# Tuning a minibinder against MoaE

The starting design is an 89-residue minibinder directed at MoaE, a molybdenum cofactor biosynthesis protein from Candidatus Methanollivieraceae. Every structure and binding effect described here is a computed prediction, not a laboratory measurement.

Target sequence: MTKITEEDFSIDEIVKKAKRRDIGAFVIYSGVVRDDRTKELDIGPADETAVEKLNEIREEAVKKFDIKSLDVVHRVGNLSVGENILLVVCGAAHRRDAFDACKFVIDEIKKKTPIHMEEIQEDAK

Starting binder: DVIASLDFKVGDKNYKIKLSLYIYEEDGEEERELIGHVYEIDENGDELYLPLTAYIRKTEPFSKEEIKEAAEDLKDFAVEIFEEEEKNQ

Predicted starting complex, target first:
Amino acid sequence: MTKITEEDFSIDEIVKKAKRRDIGAFVIYSGVVRDDRTKELDIGPADETAVEKLNEIREEAVKKFDIKSLDVVHRVGNLSVGENILLVVCGAAHRRDAFDACKFVIDEIKKKTPIHMEEIQEDAK
Amino acid sequence: DVIASLDFKVGDKNYKIKLSLYIYEEDGEEERELIGHVYEIDENGDELYLPLTAYIRKTEPFSKEEIKEAAEDLKDFAVEIFEEEEKNQ
């Protein structure tokens, strides 16, 4: 599925829901807010085209690769250090297909930038 | 729980993959999960967990060759991602 949300999500819950007997591998990419003097990230807002762009990337990956599941969750709003920004979970019968599809999705998101972000720096002291 | 590890470099940065094996029973059958985590090793030798994970599941035991291949596949994936991140900085 493709989802844009202000709410936090559980990686474990998404993986558990996606588990099937015909899935032998999951590859998981979780982008998080890093602690490198950034206080917060302002992400979005997502316009009506953002979900469509993410879903087009997901659907293209499903067509190109032999995979069983592909979930893309992107948060919007004001996020603090350590919070999840982007989750890509790809399940396939074989791990190579899961790796390849996951890499494709990550690359397309970086290239097409469906949702913009701004770093908010820590206050000067 | 860590049964294998693999060190590698991308540019000036050092990384480590740790593989852990979990065996549990579900629906009367043994399930096996091989889980790979990726870490960056900083200048002090401290391990920084990175947001890349692979789960490989089967009901049969993993061979030594399968474990080595899984580590190398996760490494190749991480190398591709981190090389692009360096170019974009």

The binder's fourth strand runs alongside a target strand, with binder P51, T53, Y55 and R57 forming backbone hydrogen bonds to target S30, I28, F26 and G24, respectively. Its first helix lies against a target helix, setting binder F77 among target V27, F99, C102 and K103. Acidic side chains along this binder helix form salt bridges to target R95, R96, K103 and K110.

Each design below is built from, and compared with, the best one so far, called the parent. Substitutions always refer to the binder.

## Design 1: Y55I

Binder Y55, in the fourth strand, pairs with the backbone of target F26 and rests against target I28. Replacing it with isoleucine is predicted to improve binding, and Y55I is carried forward.

I55 keeps those contacts and also presses against target F26, while binder R57 settles against target G24. Isoleucine's branched side chain suits a strand and probably fits this hydrophobic patch more snugly.

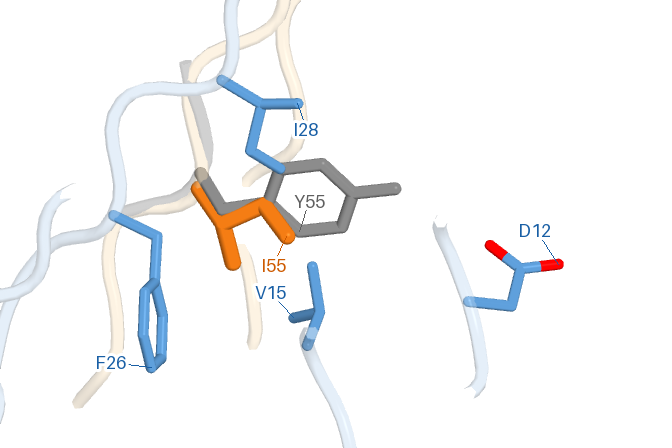
Y55I near target V15, F26 and I28, with the old side chain in gray, the new one in orange and target residues in blue. Each close-up shows one of several predicted models, with close polar atoms joined by dashes; a bond that most other predictions lack is treated as absent in the text.

## Design 2: F77M

On the binder helix, F77 nestles among target V27, F99, C102 and K103. With methionine there, predicted binding is essentially unchanged, so the parent stays.

M77 reaches the same target residues. This suggests that a hydrophobic side chain of similar reach can stand in for the aromatic ring.

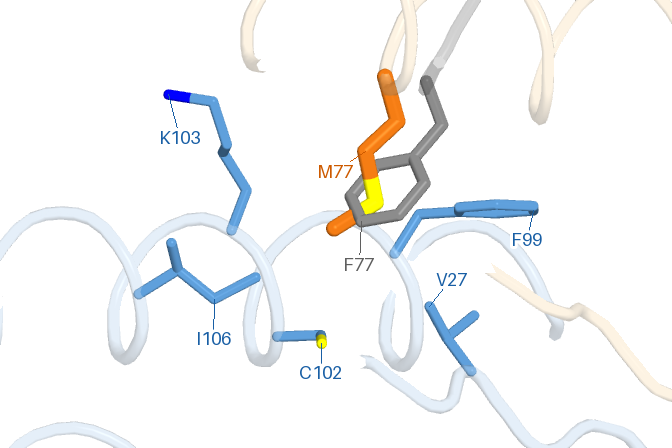
F77M amid target V27, F99, C102, K103 and I106.

## Design 3: R57E and I81Q

Binder R57 lies against target K19, G24 and F26 and hydrogen bonds to the loop backbone at target R20 and I23. On the binder helix, I81 touches target K103. Together, the substitutions are predicted to impair binding, and neither is kept.

E57 retains the strand pairing and gains a salt bridge to target K19, but loses the packing and loop hydrogen bonds. Q81 shifts to target I106, and salt bridges to target R21 and K103 disappear elsewhere. The new charge pair probably cannot repay these losses, though either substitution could be responsible.

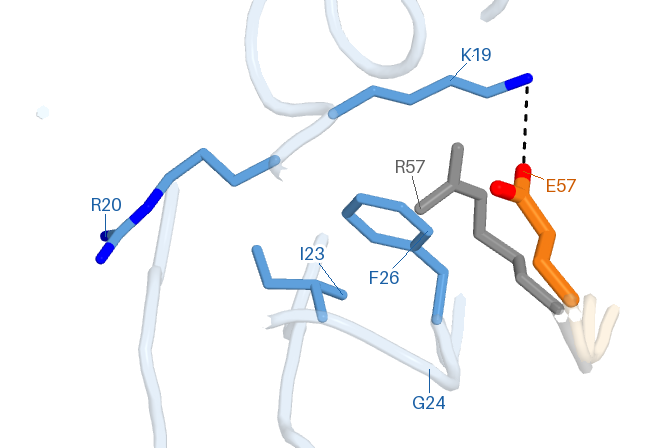
R57E beside target K19, R20, I23, G24 and F26.

## Design 4: E69K and L74Y

In the binder helix, E69 forms a salt bridge with target R95, and L74 leans on target F99. Predicted binding holds steady with lysine and tyrosine in their places, and the parent is retained.

K69 gives up the bridge and sits near the like charge of target R96, while Y74 still meets target F99. Both positions may be tolerant, or their effects may cancel.

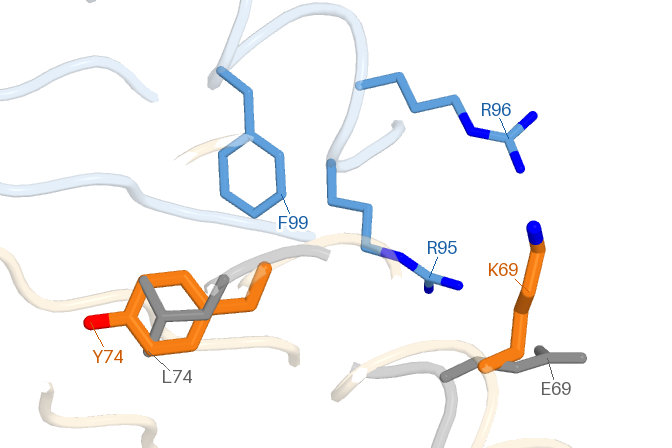
E69K and L74Y with target R95, R96 and F99.

## Design 5: D73H and F77Y

Binder D73 forms salt bridges with target R95 and R96. One helical turn along, binder F77 occupies the site around target V27 and C102. This pair of substitutions is predicted to impair binding and is dropped.

H73 trades the salt bridges for a hydrogen bond to target R95 and contact with target F99. Y77 hydrogen bonds to the backbone of that phenylalanine but no longer reaches target V27 or C102. The cost could come from lost charge pairing, a hydroxyl that suits the hydrophobic site poorly, or both.

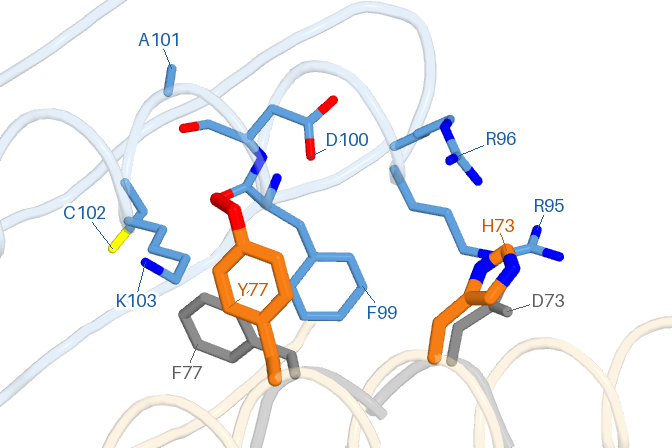
D73H and F77Y facing target R95, R96, F99, C102 and K103.

## Design 6: R57M and L74F

Binder R57 holds the target loop through the backbone of R20 and I23, while binder L74 contacts target F99. Methionine and phenylalanine make no clear difference to predicted binding, leaving the parent in place.

M57 loses the loop hydrogen bonds but lies along target I23, G24, A25 and F26, and F74 stays against target F99. Nonpolar contact at position 57 may make up for the missing polar bonds.

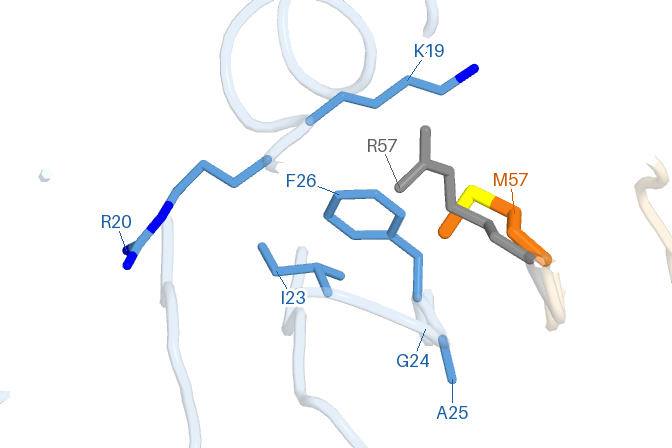
R57M alongside target K19, I23, G24, A25 and F26.

## Design 7: P51G and E80S

Binder P51 rests against target S30 and pairs with its backbone, whereas E80, on the binder helix, only grazes target K103. The combination is predicted to improve binding, and both substitutions join Y55I in the parent.

G51 keeps the backbone bond without proline's packing, and S80 makes firmer contact with target K103. Removing the rigid proline ring may let the strand settle more comfortably, but this design cannot separate the two effects.

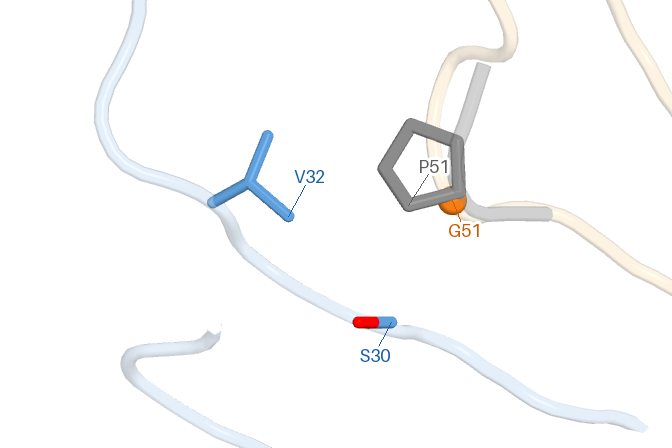
P51G next to target S30 and V32.

## Design 8: T53Y and A54L

These neighbors in the binder's fourth strand face opposite ways, T53 toward target I28 and A54 toward target F99. Enlarging both leaves predicted binding about level, so the pair is not adopted.

Y53 additionally reaches target I11, and L54 adds target R95. The contacts alone do not explain why the extra packing brings no gain.

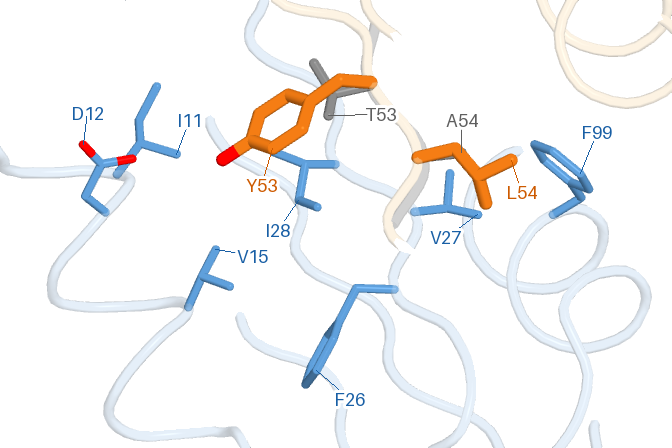
T53Y and A54L with target I11, F26, I28 and F99.

## Design 9: E85Q and N88D

Near the end of the binder helix, E85 forms salt bridges with target R34 and K110, and N88 brushes that same lysine. The substitutions are predicted to have little net effect on binding, and the parent stands.

Q85 loses its bridges, while D88 makes a new one to target K110. Moving the negative charge along the helix plausibly preserves enough of the attraction.

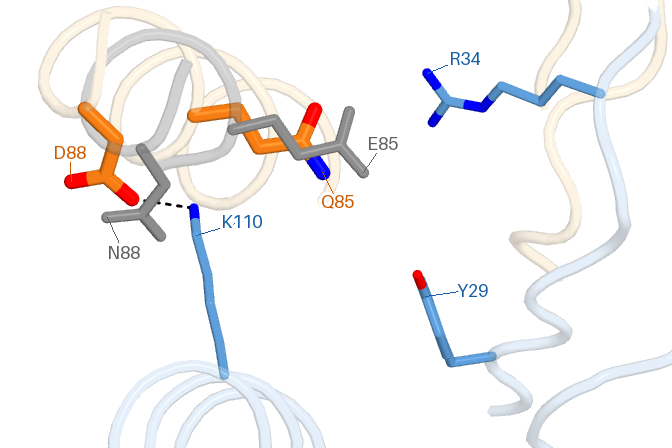
E85Q and N88D near target Y29, R34 and K110.

## Design 10: E26Q

E26, in the binder's second strand, makes only glancing contact with target R21. Removing its charge neither improves nor impairs predicted binding appreciably, and the substitution is set aside.

Q26 has no lasting contact with the target, as might be expected of a peripheral position that contributes little.

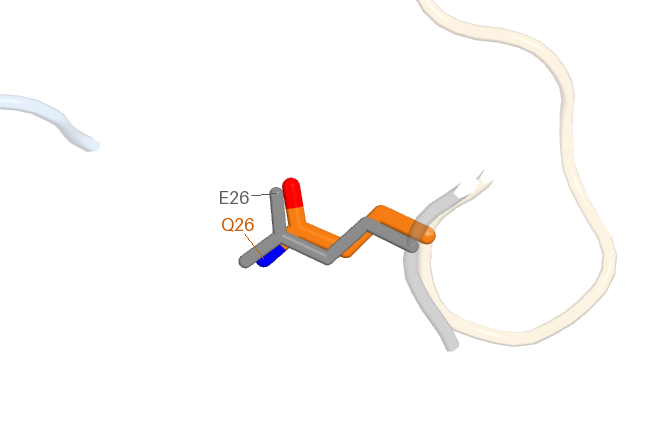
E26Q, with no target residue near enough to be drawn.

## Design 11: E69R

Arginine reverses the charge of binder E69, the salt-bridge partner of target R95. Binding is predicted to stay much the same, so the parent keeps glutamate.

R69 merely skims target R95. The original bridge seems to be worth little, perhaps because water competes for charges at the protein surface.

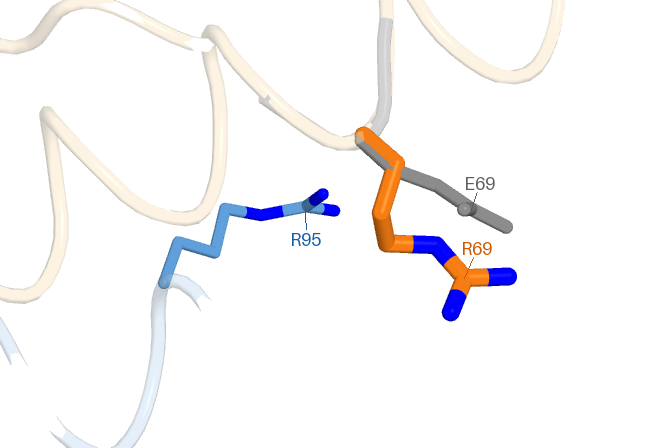
E69R beside target R95.

## Design 12: R57E and F77V

Binder R57 hydrogen bonds to the target loop at R20 and I23, and binder F77 sits among target V27, F99, C102 and K103. Changing them to glutamate and valine is predicted to impair binding, and the design is discarded.

E57 again exchanges its packing and loop bonds for a salt bridge to target K19. The short V77 reaches only target F99, and binder I55 and I81 lose packing against target F26 and K103. Poorer packing is a likely cause, though the share of each substitution is unknown.

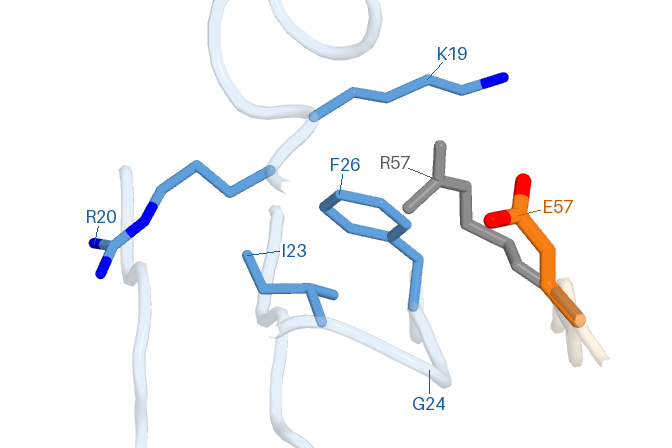
R57E with target K19, R20, I23, G24 and F26.

## Design 13: E29K

In the binder's third strand, E29 forms a salt bridge with target R21. Lysine here leaves predicted binding roughly where it was and is not carried forward.

K29 has no stable partner on the target. A flexible side chain at the rim can probably turn away from a like charge at little cost.

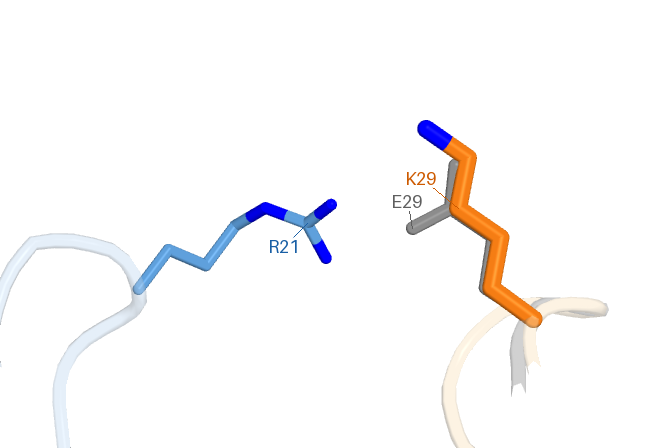
E29K near target R21.

## Design 14: E84D

E84, on the binder helix, lies close to another acid, target D107. Shortening it to aspartate is predicted to be about neutral for binding, and the parent remains.

D84 gains a salt bridge to target K103 but stays near target D107, while binder I81 loses contact with target I106. The gain and loss may offset each other.

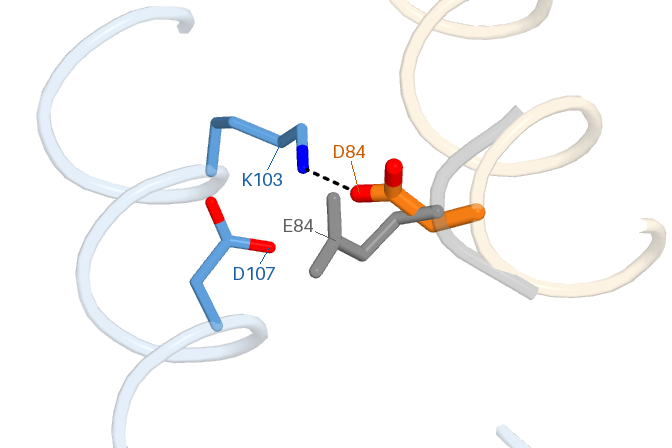
E84D with target K103 and D107.

## Design 15: S80E and I81V

Binder S80 and I81 both touch target K103, and I81 also reaches target I106. Restoring glutamate and trimming isoleucine to valine produces no clear shift in predicted binding, so neither is kept.

Both new residues contact target K103, although V81 falls short of target I106. The tolerance for glutamate hints that P51G matters more than E80S in design 7, but the accompanying I81V leaves that uncertain.

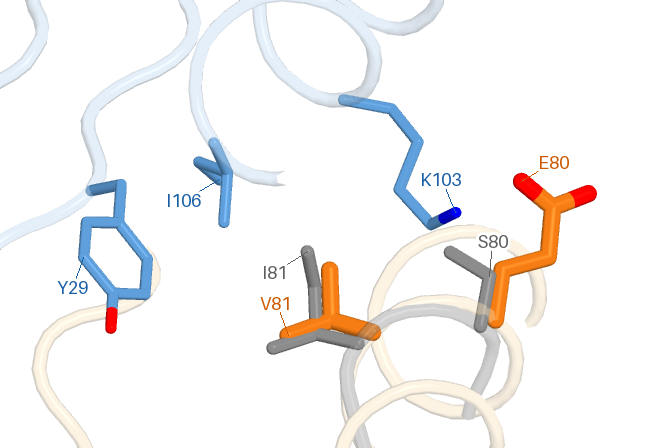
S80E and I81V near target Y29, K103 and I106.

## Design 16: E69L

Leucine puts a nonpolar side chain where binder E69 pairs with target R95. The prediction is for similar binding, and the parent is unchanged.

L69 makes only faint contact with that arginine. Together with the lysine and arginine variants, this suggests that position 69 adds little to the interface.

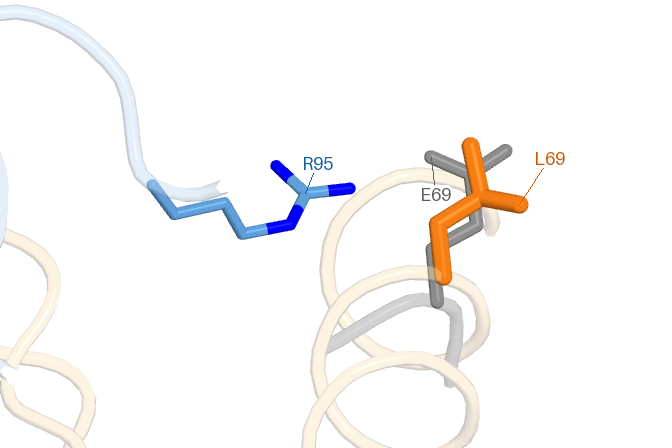
E69L next to target R95.

## Design 17: L52A and A54L

On the same face of the binder's fourth strand, L52 contacts target Y29 and A54 contacts target F99. Swapping the large and small side chains is predicted to improve binding, and both substitutions are kept.

L54 lies against target R95 and F99, while A52 leaves target Y29 and just brushes target I28. Elsewhere, binder Y49 meets target V32 and binder E40 gains a salt bridge to target R34, though binder E69 loses its bridge. Since A54L brings no gain alongside T53Y, its value may depend on its neighbors. A52 could make room for it, or could help independently.

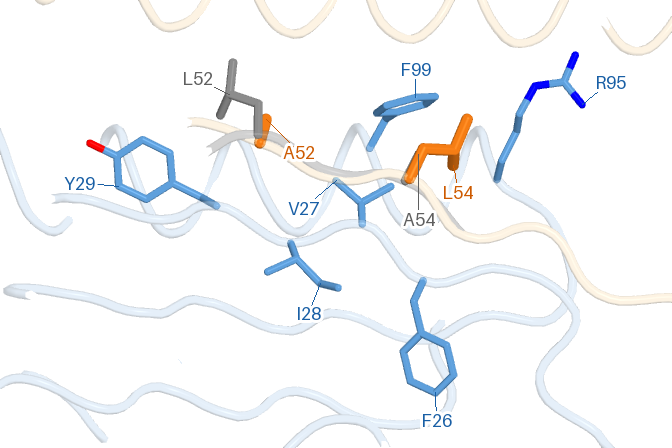
L52A and A54L with target V27, I28, Y29, R95 and F99.

## The final design

Design 17 is the best overall, carrying P51G, L52A, A54L, Y55I and E80S. Together these are predicted to improve binding greatly over the start, and the interface is modelled with confidence.

Final binder: DVIASLDFKVGDKNYKIKLSLYIYEEDGEEERELIGHVYEIDENGDELYLGATLIIRKTEPFSKEEIKEAAEDLKDFAVSIFEEEEKNQ

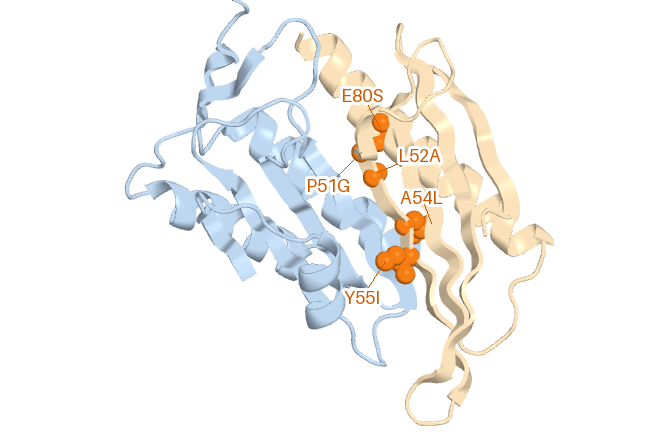
The final complex, with the target in pale blue, the binder in pale orange and side chains that differ from the start as orange spheres.

## What MoaE wants from a binder

The predictions favor a strand whose positions 51, 53, 55 and 57 pair with the target backbone from S30 to G24. Isoleucine at 55, against target F26, is the only gain traced to a single substitution. Glycine at 51 is favored together with serine at 80, and alanine at 52 together with leucine at 54, which faces target R95 and F99.

They also favor a long side chain, arginine or methionine, at binder position 57, and a large hydrophobic one, phenylalanine or methionine, at 77 to reach target V27 and C102. The best design retains binder D73 opposite target R95, binder I81 against target K103 and I106, and an acid near target K110. Charge at binder positions 26, 29 and 69 appears to matter little.

The combinations to avoid, according to the predictions, are R57E with I81Q or F77V, and D73H with F77Y. Each gains a salt bridge or hydrogen bond while giving up close packing at binder position 57 or 77.